Designing a minibinder for a C1q domain-containing protein

The target is a C1q domain-containing protein from sordariomyceta, possibly just one domain of it.

Target sequence: MATVVPVTVNYEINQPSEGQYEVNQVAPEEPAQLNSGNRKEFSFDVKIFSCVGYYDPDTKTIGVYPKILGQQIGDGYAAGLDTGLQIQLALAVYNGSVRFNKVGNELKVYLHLKPLLPWGDSINYEGTVLHL

Starting binder, 80 residues: EEEFDASEFAVMKLDLDSEEDLDKFIKQMMIQMLFESKGKSARFNLERDENGRPTSITDVETGKKVIFRYEGNTLFVFKV

A model of the two together, with the target as the first chain:
């Protein structure tokens, strides 16, 4: 039922000389953001993951711009408020999802990231990002 | 074998005869170290033993280090 989109983070690994490596997170192209006077904005930050977003009451849509280490991943994602939005996250050493949906008069977020390496810690978060 | 203090360690099951699998693991370790440094980029030094197997990764700017030890078919990874 929810709008589901995949997103990945790309890394560039270069070896300029023997035994020396440079690792860079590759930034995607960013789309232009449209602002309206009626949008309610939100943000949150949980460890490596952060997000800025909005609710547009005129169109009853939510938009989100997920970020890893402060750098936007993907081009921004939108869904109807009553539909909800789930972003599948493939982050090289974490996999999981972040989901936004209406519960009562609140827009709630559910973040779950599972590490791919054995000693890593899971990241789990549930919260309210807006009172609608 | 030199003494070191590790904050964490892990036991990894890899095909240690597969250079491709080991290379993939080392690159994943570098990405994880980048995440832990909260940076968008990082530089690393990789040390190898006489057989070419990785023995450590050091973040050039922070000095944080991961050490690899091999016992039979088992890989031990230590965060220093």
């Amino acid at each position: 039922m929810a709008t589901v989109v995949p997103v990945t983070v790309n890394y560039e690994i270069n070896q300029p000389s023997e035994g020396q490596y440079e690792v860079n997170q590759v930034a995607p192209e960013e789309p232009a953001q449209l602002n309206s006077g009626n949008r309610k904005e939100f943000s949150f930050d949980v460890k490596i993951f952060s997000c800025v977003g909005y609710y547009d009451p005129d169109t009853k849509t939510i938009g989100v711009y997920p970020k890893i280490l402060g750098q936007q991943i993907g081009d921004g994602y939108a869904a109807g408020l009553d539909t909800g939005l789930q972003i599948q996250l493939a982050l090289a050493v974490y996999n999981g999802s972040v989901r936004f949906n209406k519960v009562g008069n609140e827009l709630k977020v559910y973040l779950h990231l599972k590490p791919l390496l054995p000693w890593g810690d899971s990241i789990n978060y549930e919260g309210t990002v807006l009172h609608l | 074998e030199e003494e070191f203090d590790a904050s964490e360690f892990a036991v990894m099951k890899l095909d240690l005869d597969s250079e491709e699998d080991l290379d993939k693991f080392i690159k994943q370790m570098m990405i994880q170290m980048l995440f832990e440094s909260k940076g968008k980029s990082a530089r690393f030094n990789l040390e190898r033993d006489e057989n070419g197997r990785p023995t450590s990764i050091t973040d050039v700017e922070t000095g944080k280090k991961v050490i690899f030890r091999y016992e039979g078919n088992t890989l031990f990874v230590f965060k220093v």

Every structure and binding outcome here comes from computation, not from measurement.

The first mutant is M30R. The binder's M30 sits on its helix, against target Y21 and V23. Binding is predicted to be greatly diminished, and no reliable bound structure emerges. The likely problem is that a charged side chain is costly to bury against an aromatic ring and a valine.

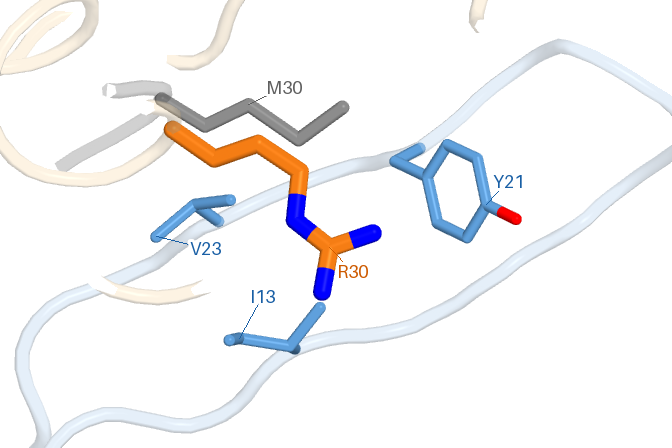
M30R near target I13, Y21 and V23, with the old side chain in gray, the new one in orange and target residues in blue. Throughout, dashed lines are the polar contacts of just the one model drawn; the description keeps to bonds found in a majority of the models.

F25M replaces a helix phenylalanine that rests on target L117. Put simply, the binder is expected to stick less tightly. Its placement becomes uncertain, but a flexible methionine may cover the leucine less well than a broad, rigid ring does.

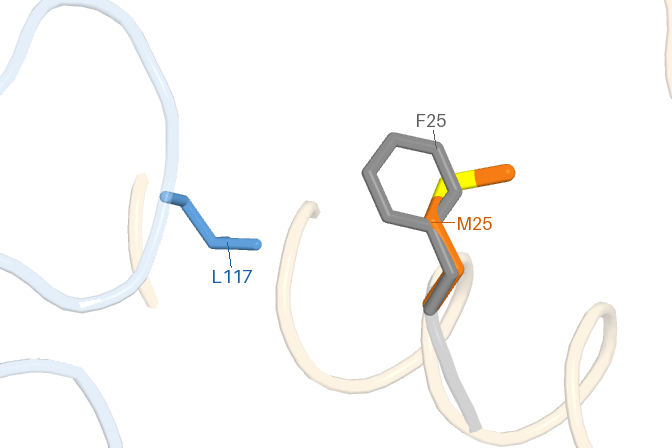
F25M beside target L117.

Q32R+N45F changes a helix glutamine lying against target L117 and a second-strand asparagine that grazes target G19 and Q20. Due to this pair, the modelled interaction is undermined. There is no dependable structure to inspect, and either replacement could be responsible.

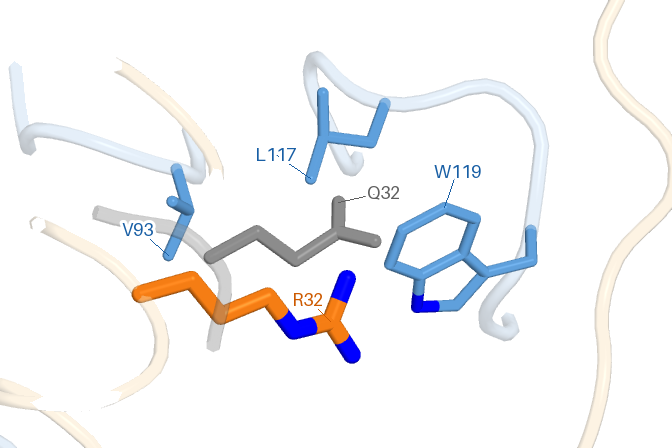
Q32R with target V93, L117 and W119.

Next, M30F+I31W is examined. On the binder's helix, M30 meets target Y21 and V23, while I31 nestles among target Y11, A92 and V93. Predicted binding falls sharply, leaving no clear docking arrangement. Two adjacent aromatic side chains may be more than this surface can accommodate.

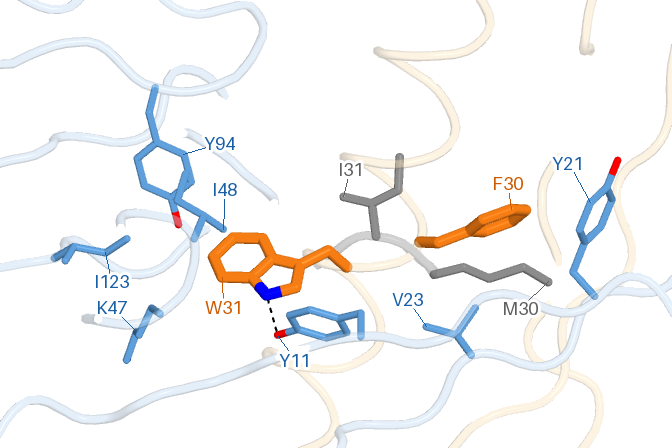
M30F+I31W with target Y11, Y21, V23, K47, I48, Y94 and I123.

I31M changes only the isoleucine facing target Y11, A92 and V93. This mutant is predicted to hold the target less tightly, and its position is unresolved. Both side chains are nonpolar and similar in size, which suggests that isoleucine's branched shape matters here.

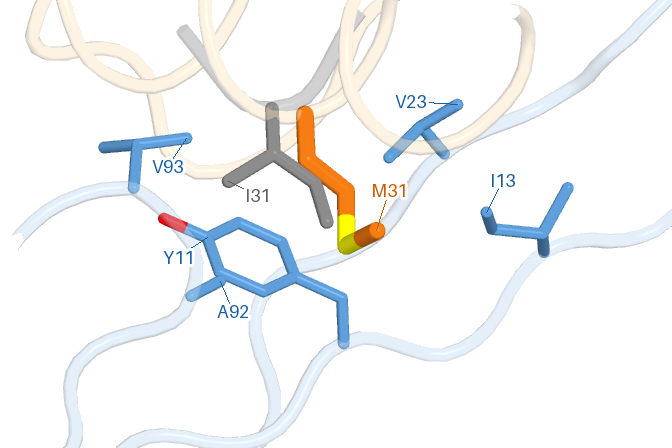
I31M with target Y11, I13, V23, A92 and V93.

Q28Y replaces a helix glutamine in light contact with target A92, V93 and L117. With tyrosine there, the computed interaction is badly undermined. No trustworthy complex is available to show why, though a stiff, bulky ring may not fit between these target loops.

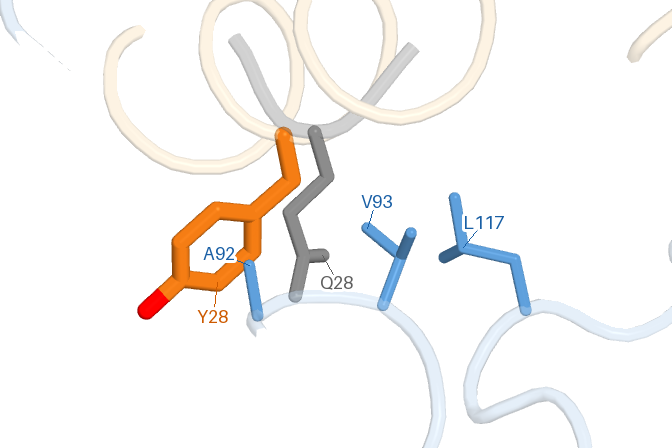
Q28Y with target A92, V93 and L117.

E8W moves to the binder's first strand, where the glutamate only brushes target W119. Binding is predicted to be much diminished, with no settled placement. So slight an original contact does not explain so large a loss. The starting design is still the current lead.

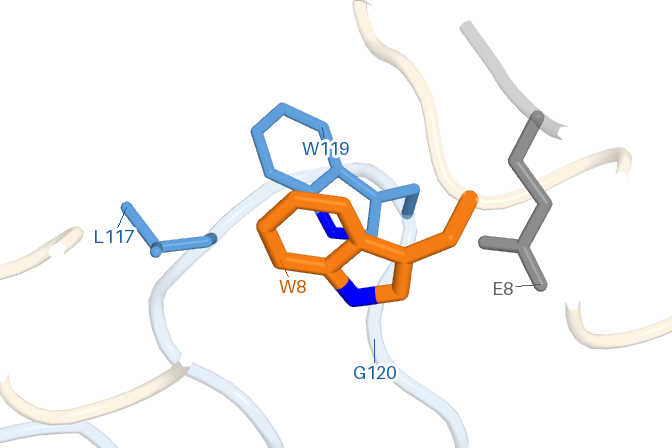
E8W laid onto the earlier design's pose, with target L117, W119 and G120.

F35L replaces a helix phenylalanine surrounded by target Y11, I48, I68, L69 and V93. In short, it makes the modelled binder stick far more tightly, and this mutant becomes the current lead. Of those partners, leucine keeps only L69, so the contacts alone do not explain the gain. Perhaps the ring crowds the site, and a smaller nonpolar side chain lets the helix settle.

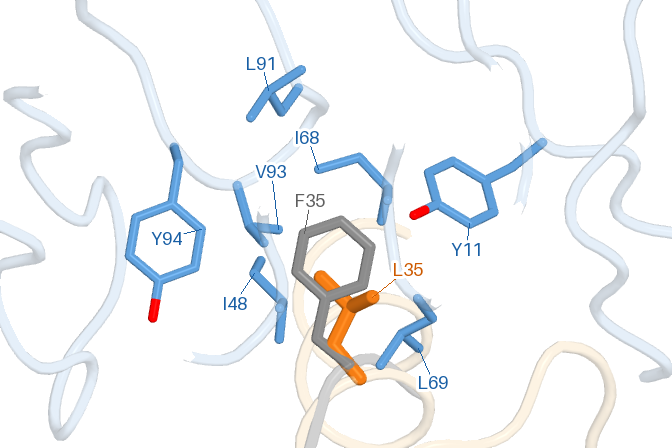
F35L with target Y11, I48, I68, L69, L91, V93 and Y94.

F9Q, added on top of F35L, replaces a first-strand phenylalanine that skims target W119. The change weakens the predicted interaction and is dropped. Q9 has no lasting target contact. Binder V11 and Q32 now touch target W119, and binder L34 reaches target V23. However, binder A10 and Q28 come away from target P118 and L117 respectively, and binder Q32 loses its hydrogen bond to the P118 backbone. The phenylalanine may help indirectly, by positioning the binder against this loop.

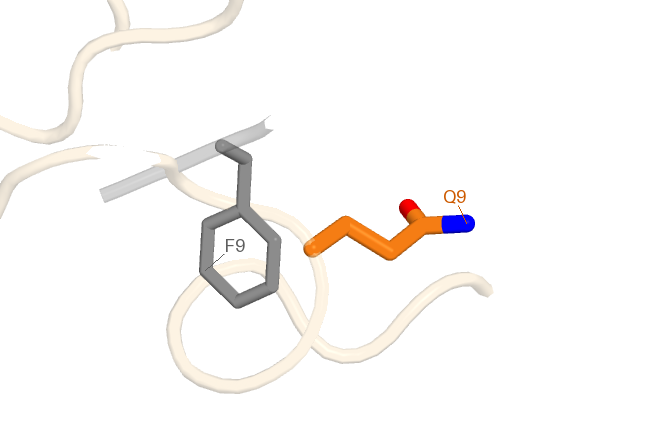
F9Q with the old binder laid onto the new pose and no target residue close enough to draw.

Here Q28M+A42G is examined. In the current lead, Q28 lies against target L117 and hydrogen bonds to the backbone of target A92, while A42 on the second strand pairs backbone to backbone with target V23. Predicted binding is enhanced, and both replacements join F35L in the current lead.

M28 trades the hydrogen bond for nonpolar contact with target V93, L116 and L117, and G42 preserves the backbone pairing. Binder L34 shifts from target Y11 to V23, binder K40 leans on target Q25, binder S41 swaps packing for a hydrogen bond with target N24, and binder R43 eases off target E22. A pliable methionine plausibly suits its greasy surroundings better than the tyrosine tried earlier, but its effect cannot be separated from glycine's.

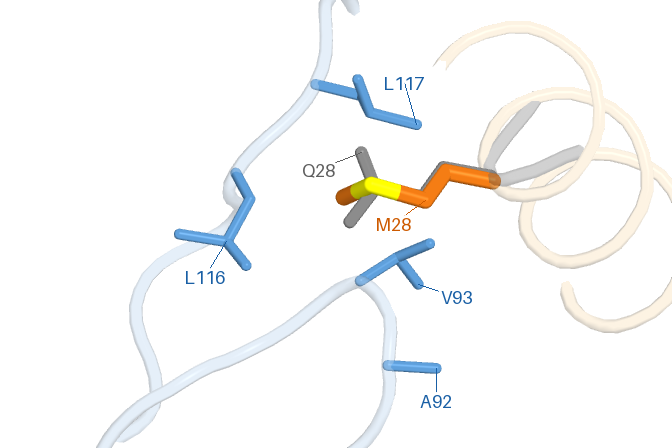
Q28M with target A92, V93, L116 and L117.

I31A+K38S shortens the helix isoleucine, now touching target Y11, I13, A92 and V93, and a loop lysine at the fringe of target L69. The binder is expected to stick far less tightly, and no convincing complex forms. Alanine probably leaves a nonpolar gap, although K38S could contribute to the loss.

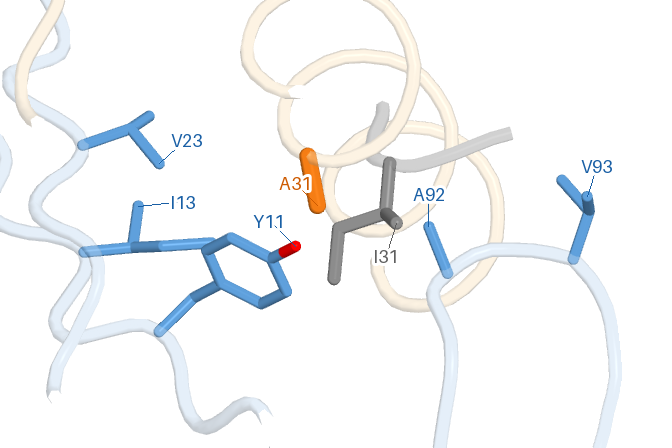
I31A with target Y11, I13, V23, A92 and V93.

K40T alters a loop lysine that makes a backbone hydrogen bond with target Q25 and lies against Q25, L69 and Q71. Due to this replacement, the predicted interaction is reinforced, and K40T enters the current lead. Threonine keeps all of these contacts except Q71, while binder S41 returns from hydrogen bonding to packing with target N24. A short, branched side chain may steady the backbone as it enters the second strand.

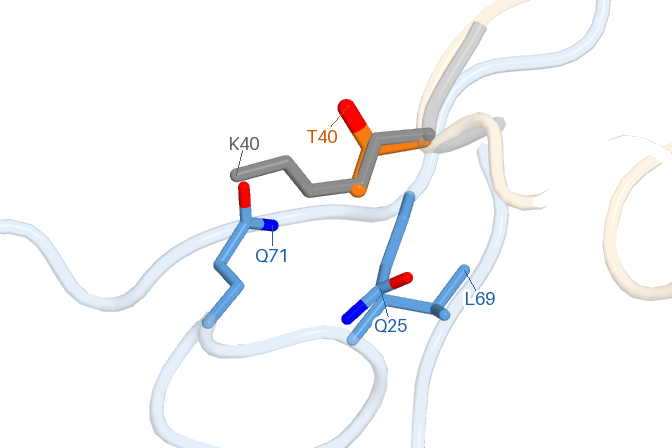
K40T with target Q25, L69 and Q71.

E36K+F78Y changes a helix glutamate and a fifth-strand phenylalanine, both in marginal contact with target W119. Computed binding is essentially unaffected, so neither is kept. K36 rests on W119, hydrogen bonds to its backbone and forms a salt bridge with target D121. Binder Y78 stays peripheral, and binder L35 reaches target I48. The new polar bonds may only repay the cost of displacing water.

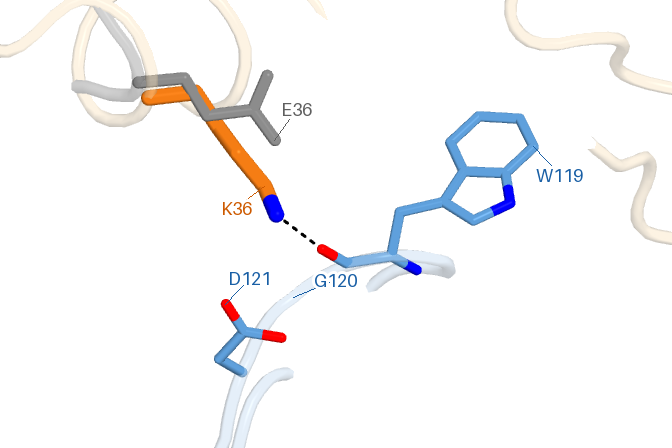
E36K with target W119, G120 and D121.

I31F+Q32L replaces two helix neighbors. I31 contacts target Y11, A92 and V93, while Q32 touches target V93 and L117 and hydrogen bonds to the backbone of target P118. Put simply, the pair makes the predicted grip far looser and is discarded. With no reliable structure, crowding by the ring and loss of glutamine's hydrogen bond are both possible causes.

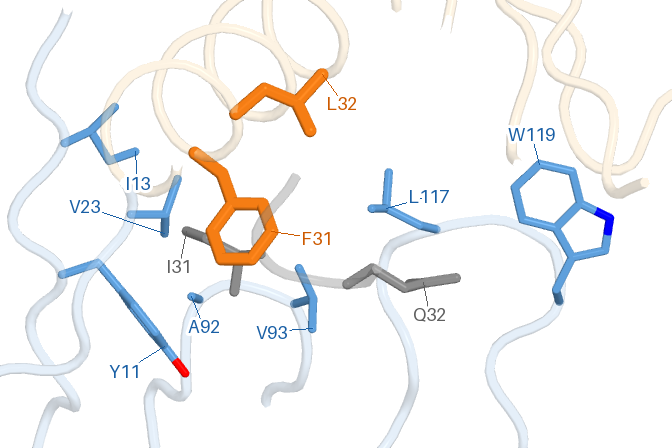
I31F+Q32L laid onto the earlier design's pose, with target Y11, I13, V23, A92, V93, L117 and W119.

R43W replaces a second-strand arginine that just reaches target Y21 and E22. The modelled interaction is about as strong as before, and the current lead stands. Tryptophan spreads across target P16, Q20, Y21 and E22, but covering this partly polar surface seems to be worth little.

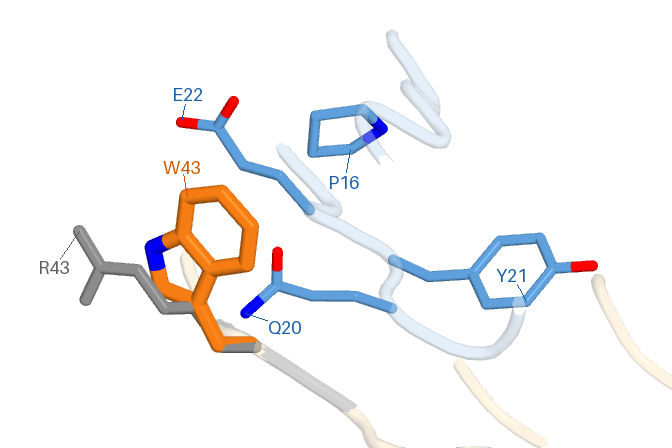
R43W with target P16, Q20, Y21 and E22.

K79S trims a fifth-strand lysine that lies against target W119. Binding is predicted to be largely unaffected, and the replacement is not adopted. Serine makes no consistent target contact, binder E8 stops packing against W119, and binder I31 picks up target I13. The lysine's contact appears dispensable.

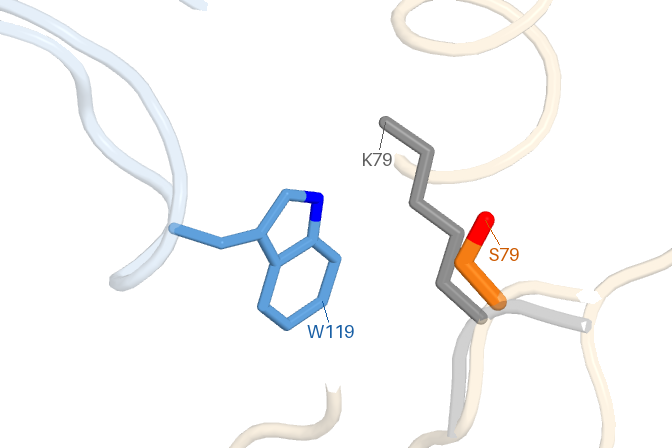
K79S beside target W119.

R48L changes a second-strand arginine on the outskirts of target E18 and Y21. The binder is expected to stick much as before, so the current lead is retained. Leucine finds no stable partner on the target, suggesting that this position contributes little.

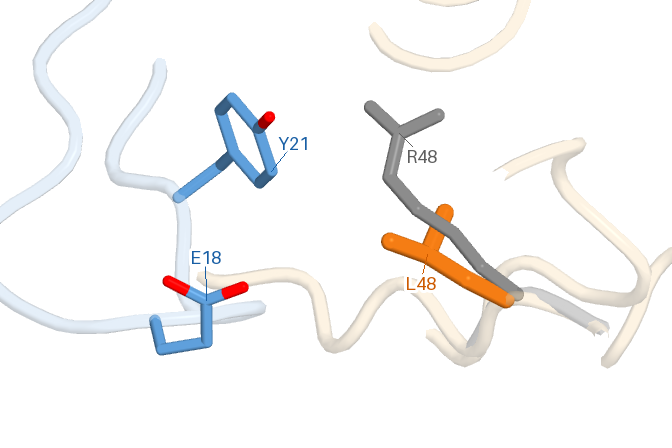
R48L with target E18 and Y21.

R43Y revisits the binder arginine that grazes target Y21 and E22. Predicted binding strength is essentially undisturbed, and the arginine stays. Tyrosine rests on E22, binder I31 gains target I13, and binder S41 exchanges packing for a hydrogen bond with target N24. As with tryptophan, a ring here seems to add contact without benefit.

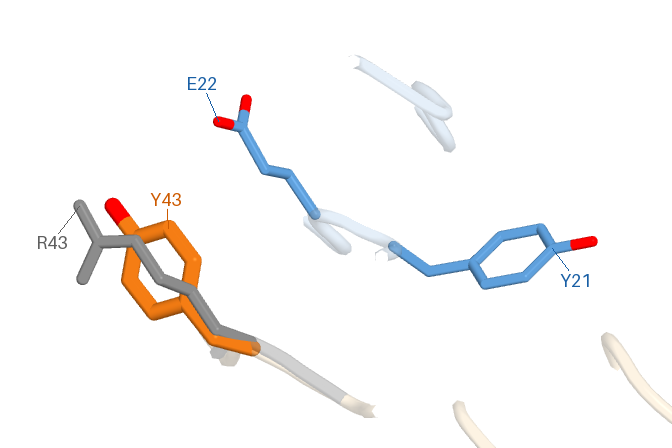
R43Y with target Y21 and E22.

The best design overall is Q28M+F35L+K40T+A42G. It is predicted to bind far better than the starting design, and its interface is modelled with confidence.

Final sequence: EEEFDASEFAVMKLDLDSEEDLDKFIKMMMIQMLLESKGTSGRFNLERDENGRPTSITDVETGKKVIFRYEGNTLFVFKV

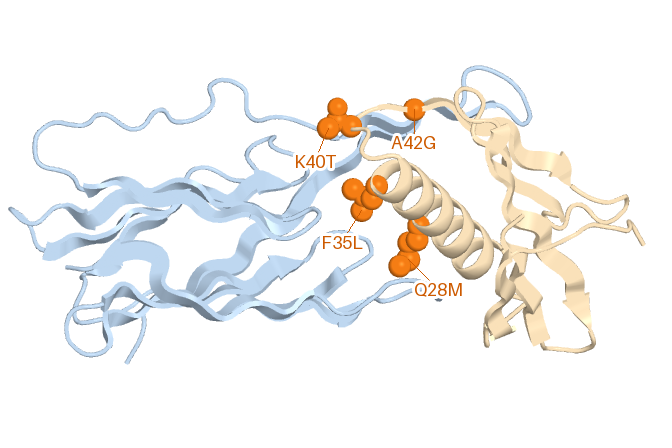
The whole final complex, with the target in pale blue, the binder in pale orange and side chains that differ from the start as orange spheres.

For this target, the predictions favor a helix with carefully sized nonpolar side chains. The clearest gain comes from leucine in place of phenylalanine at binder position 35, against target L69. Single replacements also support keeping F25 against target L117, M30 against target Y21 and V23, and the branched I31 against target Y11, A92 and V93. The evidence for a flexible M28 and a hydrogen-bonding Q32, both beside target V93 and L117, is less direct because it comes from paired replacements.

Alongside the helix, binder positions 40, 42, 44 and 46 form backbone hydrogen bonds with target Q25, V23, Y21 and G19 respectively. Threonine is favored over lysine at 40, and glycine is accommodated at 42. Near the target loop carrying P118 and W119, the predictions favor leaving binder E8 and F9 in place.

The changes to avoid, according to the predictions, are arginine at 30, tyrosine at 28, methionine at 25, tryptophan at 8, glutamine at 9 and any reshaping of I31. Replacements tried at 43, 48 and 79, and at 36 together with 78, make little difference even when they add contacts. A good fit along the helix appears to matter more than touching more of the target.